The target was a tryptophan synthase subunit beta like protein.

Target sequence: MPYVKRDPDGSIVAVSQSPTDGCSESLDPGDPQLRQFLGALSSGRSELQASDQAFVRVLEDVVDLLIDKGVILFTELPGSAQEKIMLRQRLRSELGSALDLLGDD

Starting antibody Fv, numbered sequentially along each chain: VH: QVQLQQSGAELVKPGASVKLSCKASGYAFTYYFMHWVKQRPGQGLEWIGEIYPFDGYTNYNQIFEGKATLTVDKSSTTAYLQLSSLTSEDSAVYYCARSRGGGRGFDYWGQGTSVTVSS VL: DIVMTQSPSSLTVTAGEKVTMTCKSSQSLYSEEYERNLLTWYQQIPGQPPKLLIYWASTRYSGVPDRFTGSGSGTDFTLTISSVQAEDLAVYYCQNNLSGLYTFGVGTKLELK

Backbone model:
């Protein structure tokens, strides 16, 4: 049974599985306002995940820049870092090839 | 210094197979894709396929499936192109070329290997 | 498959003139992942392997003279040589780098009068 906290204008601002943490009102799990609140939280988490993926590409660009300038050799990275970078490059190529099959005329 | 050194010219009979080599040096072999490109006399460039030496992942141009096989030997940093069931249509110069990926293009090319298929 | 169409098939110009050639792809080459148009240009001098000139549609590869300029986006791309030199006699190829099929155009041959 979920418990909620509301602000002064009646909007749900928090949810808990117990009647603690300032969440004292129990609601039906199917309550429309509760569903709307949970949907908003899920959307915010998806945006963070997309940002993390973009940040990984920044890191790879920095590694490539350093290699291009002769500051490091790829083989100087820890073995596990090398493998993660090479795996990501292979996965991008595999995805690109698969998408071309779907979009072909 | 990055270098791709290809094997010497081949004169082969129709129906035979040939295996071309591309020895890589001066860079982290497993970090870069290796590509193969065909060029018939007086003609344009035709992409054959790619191999990722890290794990052996291959991707072929459909018209070369069954004709071309790409392999690597990581210990000798050498890439191979095998061509099977040769016909006169296979007479061409074959290039190896490396790519980092991410749309950066093929930045280093081998000198090419001429294959002539004649009866 | 992405089809790459180059035009014209050949150009004949006087040394020092400006040259423009085009490359059209059957689909957009813009990558949201890289925020770039994944189009490359190569120069092939007779008897030599191809050489990389331009990647990401407009980025010159290291050592390429600044008279070579790549431009365009989406499906329409242009290579411009601002003042053609004798050593620029070659065939120029564009290439798709988006789909993982790496399709080349048929090339534009540059000749000097």
């Amino acid at each position: 049974m979920p418990y909620v906290k509301r602000d002064p204008d009646g909007s749900i601002v928090a949810v808990s599985q117990s009647p603690t943490d300032g969440c004292s009102e129990s609601l039906d799990p199917g309550d429309p306002q509760l569903r709307q609140f949970l949907g908003a939280l899920s959307s915010g988490r998806s945006e963070l995940q997309a940002s993390d993926q973009a940040f990984v590409r920044v890191l790879e660009d920095v590694v490539d820049l350093l290699i291009d300038k002769g500051v490091i050799l790829f083989t100087e990275l820890p073995g596990s870092a090398q493998e993660k970078i090479m795996l990501r490059q292979r996965l991008r190529s595999e995805l690109g090839s698969a998408l071309d099959l779907l979009g072909d005329d | 210094q990055v270098q791709l050194q290809q094997s010497g010219a081949e004169l082969v009979k129709p129906g035979a197979s040939v295996k071309l080599s591309c020895k890589a040096s001066g860079y982290a072999f497993t970090y870069y894709f290796m590509h193969w490109v065909k060029q018939r006399p007086g003609q344009g460039l035709e992409w054959i396929g790619e191999i990722y030496p890290f794990d052996g992942y291959t991707n072929y141009n459909q018209i070369f499936e069954g004709k071309a096989t790409l392999t690597v030997d990581k210990s000798s940093t050498t890439a191979y192109l095998q061509l099977s069931s040769l016909t006169s249509e296979d007479s061409a110069v074959y290039y190896c070329a490396r790519s980092r990926g991410g749309g950066r293009g093929f930045d280093y090319w081998g000198q090419g290997t001429s294959v002539t298929v004649s009866s | 498959d992405i089809v790459m169409t180059q035009s014209p098939s050949s150009l004949t110009v006087t040394a020092g003139e400006k040259v423009t050639m085009t490359c059209k792809s059957s689909q957009s080459l813009y990558s949201e992942e890289y925020e770039r148009n994944l189009l490359t240009w190569y120069q092939q001098i007779p008897g030599q392997p191809p050489k990389l000139l331009i990647y990401w549609a407009s980025t010159r590869y290291s050592g390429v003279p600044d008279r070579f300029t790549g431009s365009g986006s989406g499906t329409d791309f242009t290579l411009t040589i601002s003042s053609v030199q004798a050593e620029d006699l070659a065939v120029y190829y564009c290439q798709n780098n988006l789909s993982g099929l790496y399709t080349f155009g048929v090339g534009t041959k540059l000749e000097l009068k």

Every structure and outcome here came from computation, so the verdicts reflect predicted interfaces and not measured affinities.

## Step 1: H:R100N + L:E33K

Swapping H:R100N + L:E33K (H: is the heavy chain, L: the light, and target residues have no prefix) made predicted binding far weaker. In the starting design, H:R100 in CDR-H3 formed salt bridges with D64 and D68, while L:E33 in CDR-L1 formed one with R92. The variant could not be placed reliably on the target. Removing one charge and reversing the other probably spoiled these pairings, though neither swap was tested alone. The start remained the reference, meaning the best design so far.

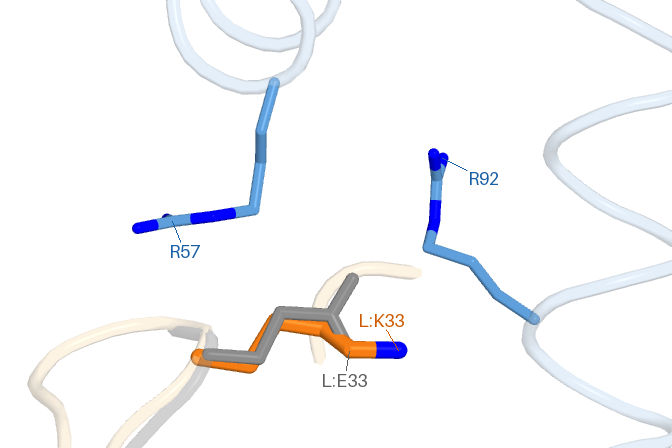
L:E33K beside target R57 and R92, with the old side chain in gray, the new one in orange and target residues in blue. Each close-up shows one of several predicted models, with close polar atoms joined by dashes; the discussion ignores those that don't recur across predictions.

## Step 2: H:A28L + H:G102Y

H:A28L + H:G102Y gave a poorer predicted binder and was dropped. H:A28 in CDR-H1 had only grazed F74 and T75, and leucine rested against both. The tyrosine reached Q89 from a CDR-H3 position that had made no lasting contact. However, H:Y31 lost its packing with I67, L:E33 lost its packing with R92, and L:S99 moved from D100 to G96. The added bulk may have unsettled the surrounding fit.

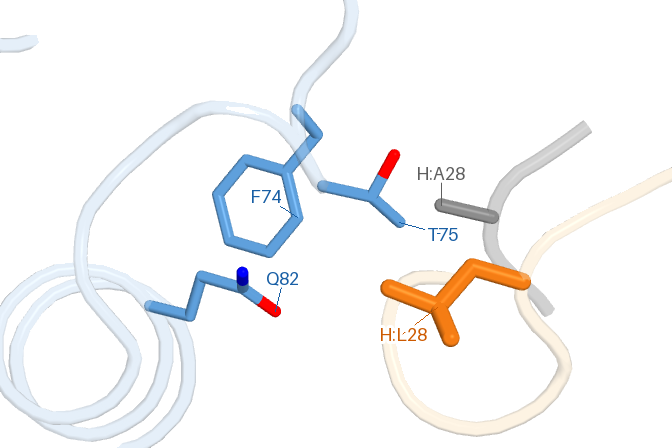
H:A28L with target F74, T75 and Q82.

## Step 3: H:F33L + H:D55P

With H:F33L + H:D55P, the antibody was much less likely to bind, by the model. H:F33 in CDR-H1 had lain against Q89 and S93, and H:D55 in CDR-H2 had formed a salt bridge with R90. No dependable pose emerged for the variant. Losing the ring, losing the charge or constraining the loop with proline could each have contributed.

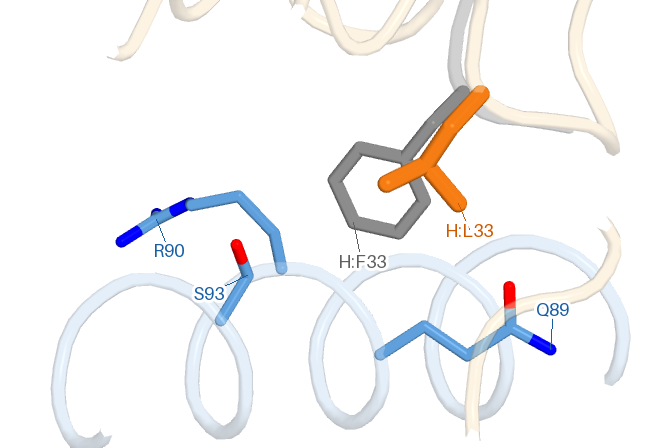
H:F33L near target Q89, R90 and S93, with the variant overlaid on the earlier design's pose.

## Step 4: H:G101L

H:G101L left predicted affinity essentially unchanged. This CDR-H3 glycine had no consistent partner, whereas leucine touched Q89 and R92. Meanwhile, packing was lost between L:E33 and R92 and between L:S99 and D100. The gains and losses may have cancelled, and the reference kept its glycine.

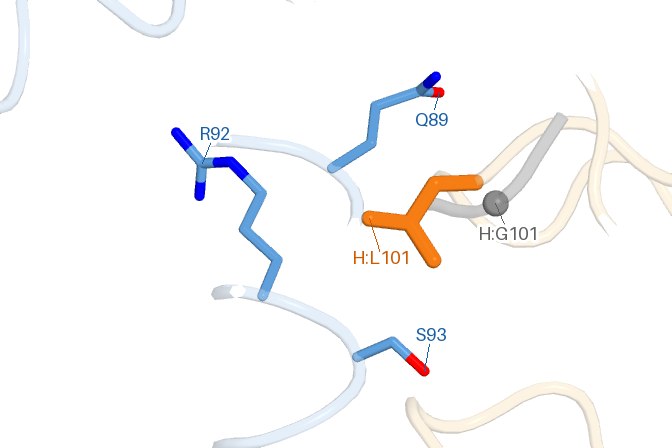
H:G101L alongside target Q89, R92 and S93.

## Step 5: L:L101R

L:L101R was expected neither to help nor to hurt, and was not kept. The leucine in CDR-L3 had packed against D100, but arginine only brushed it. Although the charges were complementary, no salt bridge formed in this model.

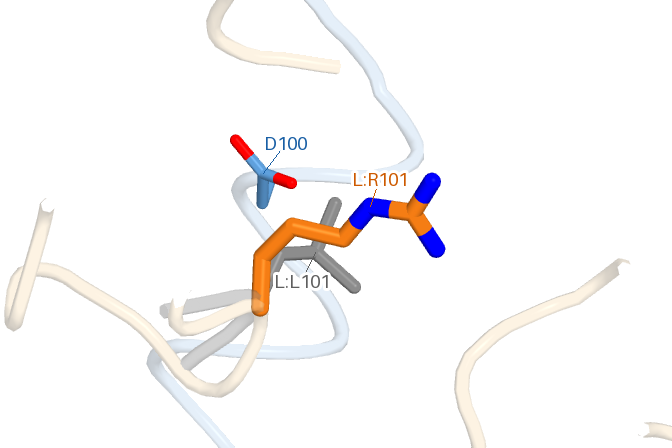
L:L101R next to target D100.

## Step 6: H:Y57L

Predicted affinity decreased with H:Y57L. The CDR-H2 tyrosine had spanned R90, S93 and E94. Leucine held on to R90 and E94 but missed S93, and H:Y31 also stopped packing against Q89. A broad aromatic ring seemed to cover this stretch of helix better than a shorter, branched side chain, so tyrosine stayed.

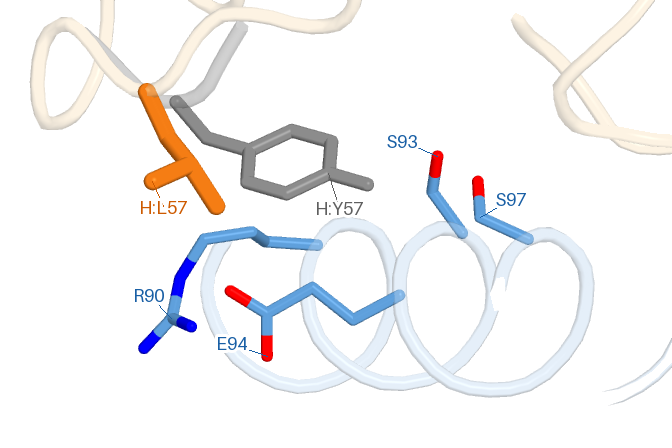
H:Y57L with target R90, S93, E94 and S97.

## Step 7: L:S99T

After L:S99T, predicted binding was about as strong as before. Serine and threonine both sat against D100 from this CDR-L3 position. The extra methyl group found no new partner, and the starting design remained the reference.

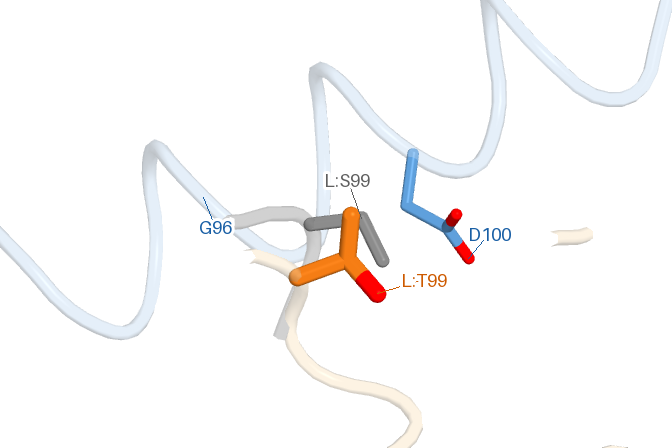
L:S99T near target G96 and D100.

## Step 8: H:Y31R + H:R104D

The pair H:Y31R + H:R104D was expected to hurt. H:Y31 in CDR-H1 had hydrogen bonded to D64 and Q89 while packing against I67, F74, I85 and Q89. Arginine made a salt bridge with D64 but kept only F74 from that packing. In CDR-H3, H:R104 had paired with D68, whereas aspartate made no stable contact. Both the lost hydrophobic coverage and the charge reversal near an acidic patch were plausible causes, and the pair was discarded.

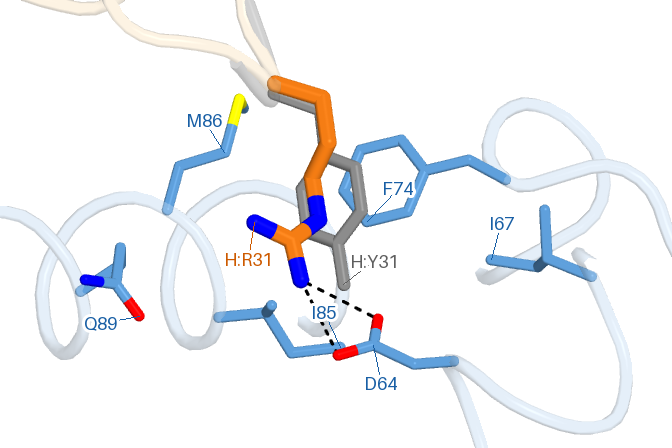
H:Y31R among target D64, I67, F74, I85, M86 and Q89.

## Step 9: H:T30W + H:R100E

H:T30W + H:R100E produced a far poorer predicted binder. H:T30 had only skimmed M86, while H:R100 had paired with D64 and D68. The variant's placement was too uncertain to read contacts from. Glutamate would be expected to repel those acids, which fitted the result of removing this arginine in step 1, but the bulky tryptophan could also have interfered.

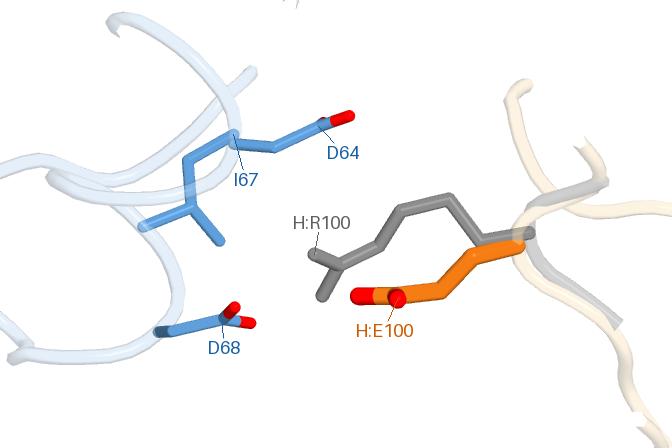
H:R100E by target D64, I67 and D68, with the variant superimposed on the earlier design's pose.

## Step 10: L:S99D

Predicted affinity increased with L:S99D, and this variant became the reference. Where serine had leaned on D100, aspartate hydrogen bonded to Q89 and packed against R92. Elsewhere, H:Y57 gained a hydrogen bond to the backbone of E94, the backbone of L:D1 gained one to D100, and H:Y31 lost its packing with Q89. Unlike neutral threonine, a carboxylate may have favored a move away from acidic D100 toward basic R92, although no salt bridge appeared.

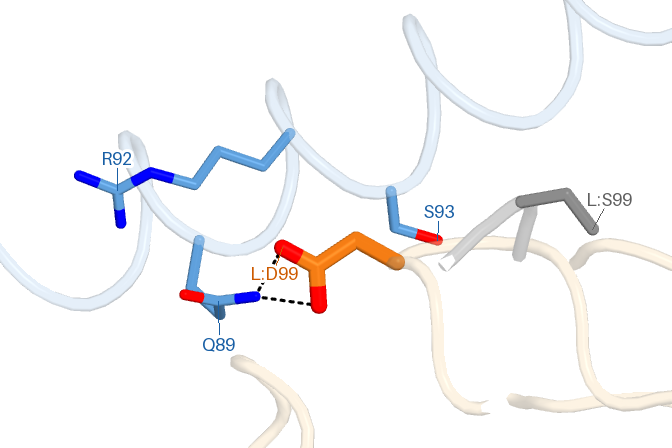
L:S99D with target Q89, R92 and S93, with the old binder overlaid on the new pose.

## Step 11: H:Y31F

By the model, H:Y31F was about as likely to bind as the reference. Phenylalanine kept the contacts with I67 and F74, gave up the hydrogen bond to D64 and picked up M86, while H:A28 lost contact with F74. This suggested that the ring mattered more than its hydroxyl. Tyrosine was retained.

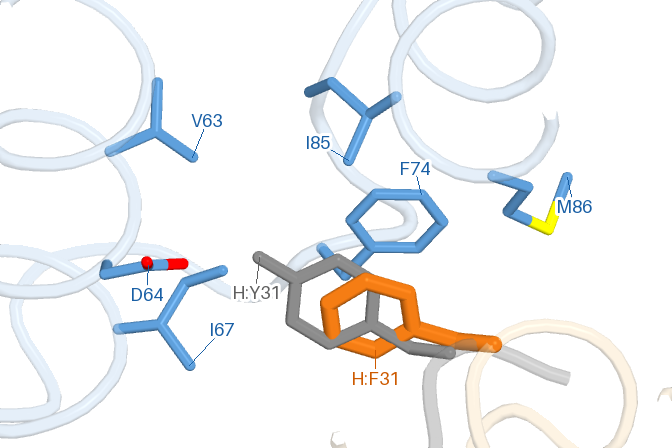
H:Y31F among target V63, D64, I67, F74, I85 and M86.

## Step 12: L:L101R

Tried again with L:D99 in place, L:L101R made predicted binding stronger and was carried forward. Leucine had simply rested on D100. Arginine now lay against both G96 and D100 and formed the salt bridge with D100 that had been missing in step 5. The two backgrounds differed only by L:S99D, which presumably positioned CDR-L3 so that the arginine could reach its partner.

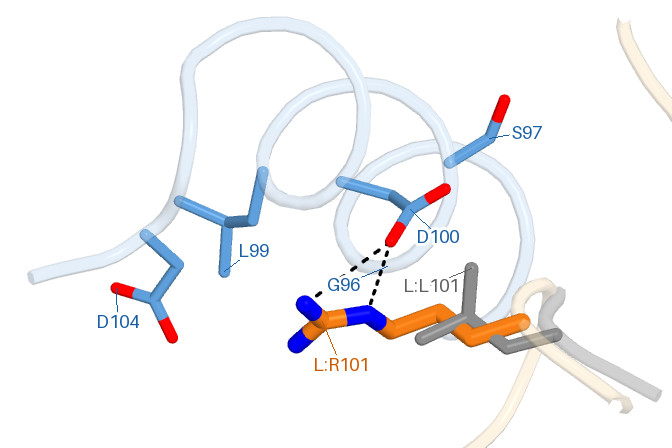
L:L101R with target G96, S97, L99, D100 and D104.

## Step 13: H:F33W + L:D99P

H:F33W + L:D99P sharply decreased predicted affinity, so the reference stood. Phenylalanine had contacted Q89 and S93, whereas tryptophan contacted R90 and S93. Proline gave up the aspartate's hydrogen bond to Q89 and its contact with R92, settling against S93 and G96. H:E50 also lost its hydrogen bond to S93, and a regained salt bridge between H:R100 and D68 did not compensate. The fit around Q89 and S93 appeared disturbed, but this step could not assign that to either swap.

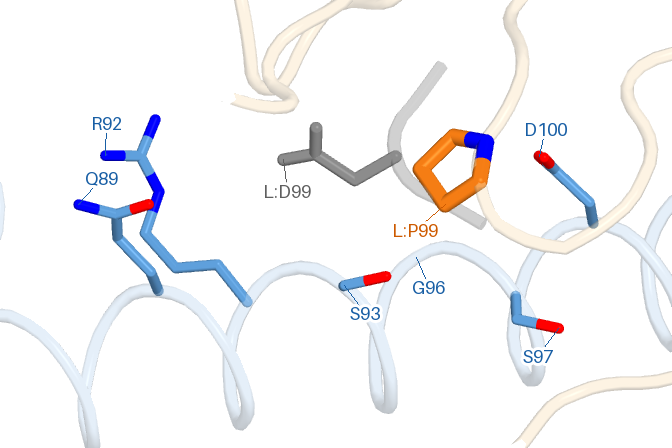
L:D99P near target Q89, R92, S93, G96, S97 and D100.

## Step 14: H:F33W + H:Y52L

H:F33W + H:Y52L yielded a better predicted binder, which became the reference. This time tryptophan kept phenylalanine's packing with Q89 and S93, added R90 and hydrogen bonded to Q89. In CDR-H2, leucine preserved tyrosine's contacts with M86 and R90. H:F54 traded L87 for F74 and Q82, and H:Y57 gained a hydrogen bond to S93, though CDR-H1 lost some packing with F74 and I85. The smaller residue at H:52 may have made room for the indole.

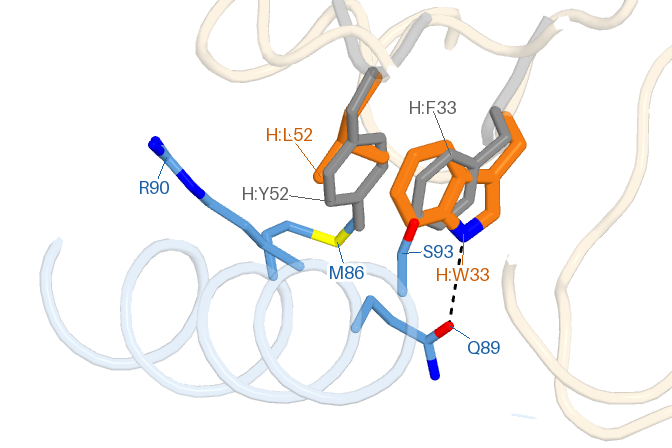
H:F33W + H:Y52L with target M86, Q89, R90 and S93.

## Step 15: L:D99P

On its own, L:D99P made little difference to predicted binding and was not adopted. Aspartate by now only packed against R92, and proline did the same, so the acid seemed dispensable in this background. H:W33 lost its hydrogen bond to Q89 and H:R104 its salt bridge with D64, while the backbone of L:D1 gained a hydrogen bond to target D104. This variant differed from that of step 13 only by H:Y52L, so the leucine mattered greatly to the prediction when H:W33 and L:P99 were present.

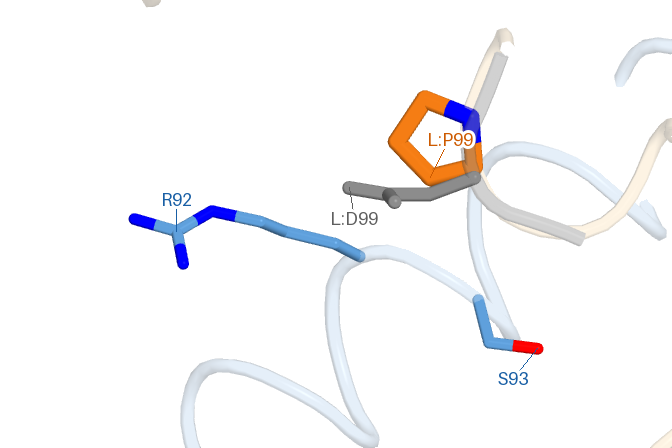
L:D99P beside target R92 and S93.

## Step 16: H:R100L + L:R101Q

The model rated H:R100L + L:R101Q less likely to bind. Leucine still touched D64 and hydrogen bonded to Q89 through its own backbone. Glutamine still touched D100 and hydrogen bonded to the backbone of G96. However, the arginines' salt bridges with D64 and D100 were gone, and H:R104 and L:E33 ended up near like charges, R57 and E60 respectively. Neutral contacts apparently could not replace the charge pairs, though each swap's share was unknown.

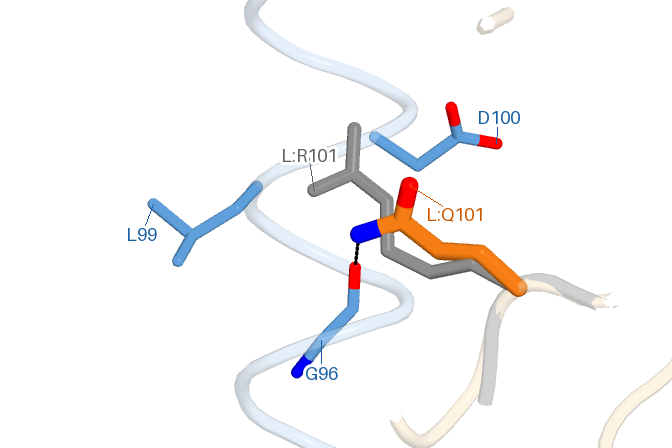
L:R101Q with target G96, L99 and D100.

## What the predictions favored

The best design came from step 14 and carried H:F33W + H:Y52L + L:S99D + L:L101R. It was a far better predicted binder than the start.

Final sequence: VH: QVQLQQSGAELVKPGASVKLSCKASGYAFTYYWMHWVKQRPGQGLEWIGEILPFDGYTNYNQIFEGKATLTVDKSSTTAYLQLSSLTSEDSAVYYCARSRGGGRGFDYWGQGTSVTVSS VL: DIVMTQSPSSLTVTAGEKVTMTCKSSQSLYSEEYERNLLTWYQQIPGQPPKLLIYWASTRYSGVPDRFTGSGSGTDFTLTISSVQAEDLAVYYCQNNLDGRYTFGVGTKLELK

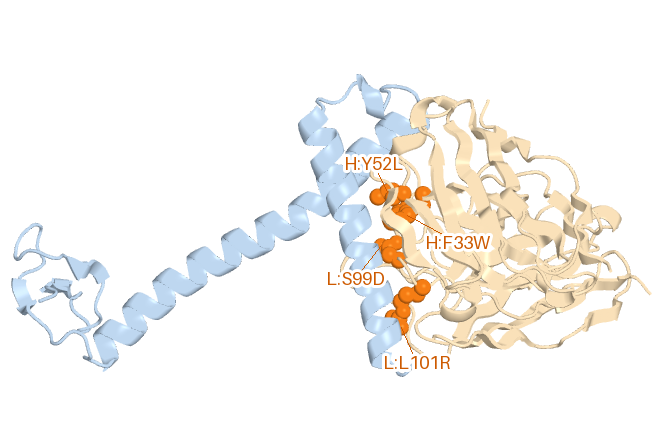
The whole final complex, with the target in pale blue, the binder in pale orange and side chains that differ from the start as orange spheres.

The predictions favored broad side chains along the target helix from Q82 to S97. H:W33 and H:Y57 combined ring packing with hydrogen bonds around Q89, S93 and E94, with the compact H:L52 against M86 and R90. H:E50 and H:N59 added hydrogen bonds to S93. Aromatic rings at H:31 and H:54 covered the hydrophobic patch around I67, F74 and M86, and either tyrosine or phenylalanine served at H:31.

Around that core, the model preferred complementary charges: H:R100 and H:R104 facing D64, L:R101 facing D100, H:D55 facing R90, and L:E33 facing R88 and R92. Aspartate at L:99 helped in the predictions and appeared to let L:R101 engage, although proline later matched it.

The changes to avoid, mostly inferred from paired swaps, were neutralizing or reversing those charges, replacing H:Y57 with leucine, and combining H:W33 and L:P99 while H:52 was still tyrosine. Extra bulk at H:28 or the CDR-H3 glycines H:101 and H:102 brought new contacts at the expense of existing ones, with no predicted gain.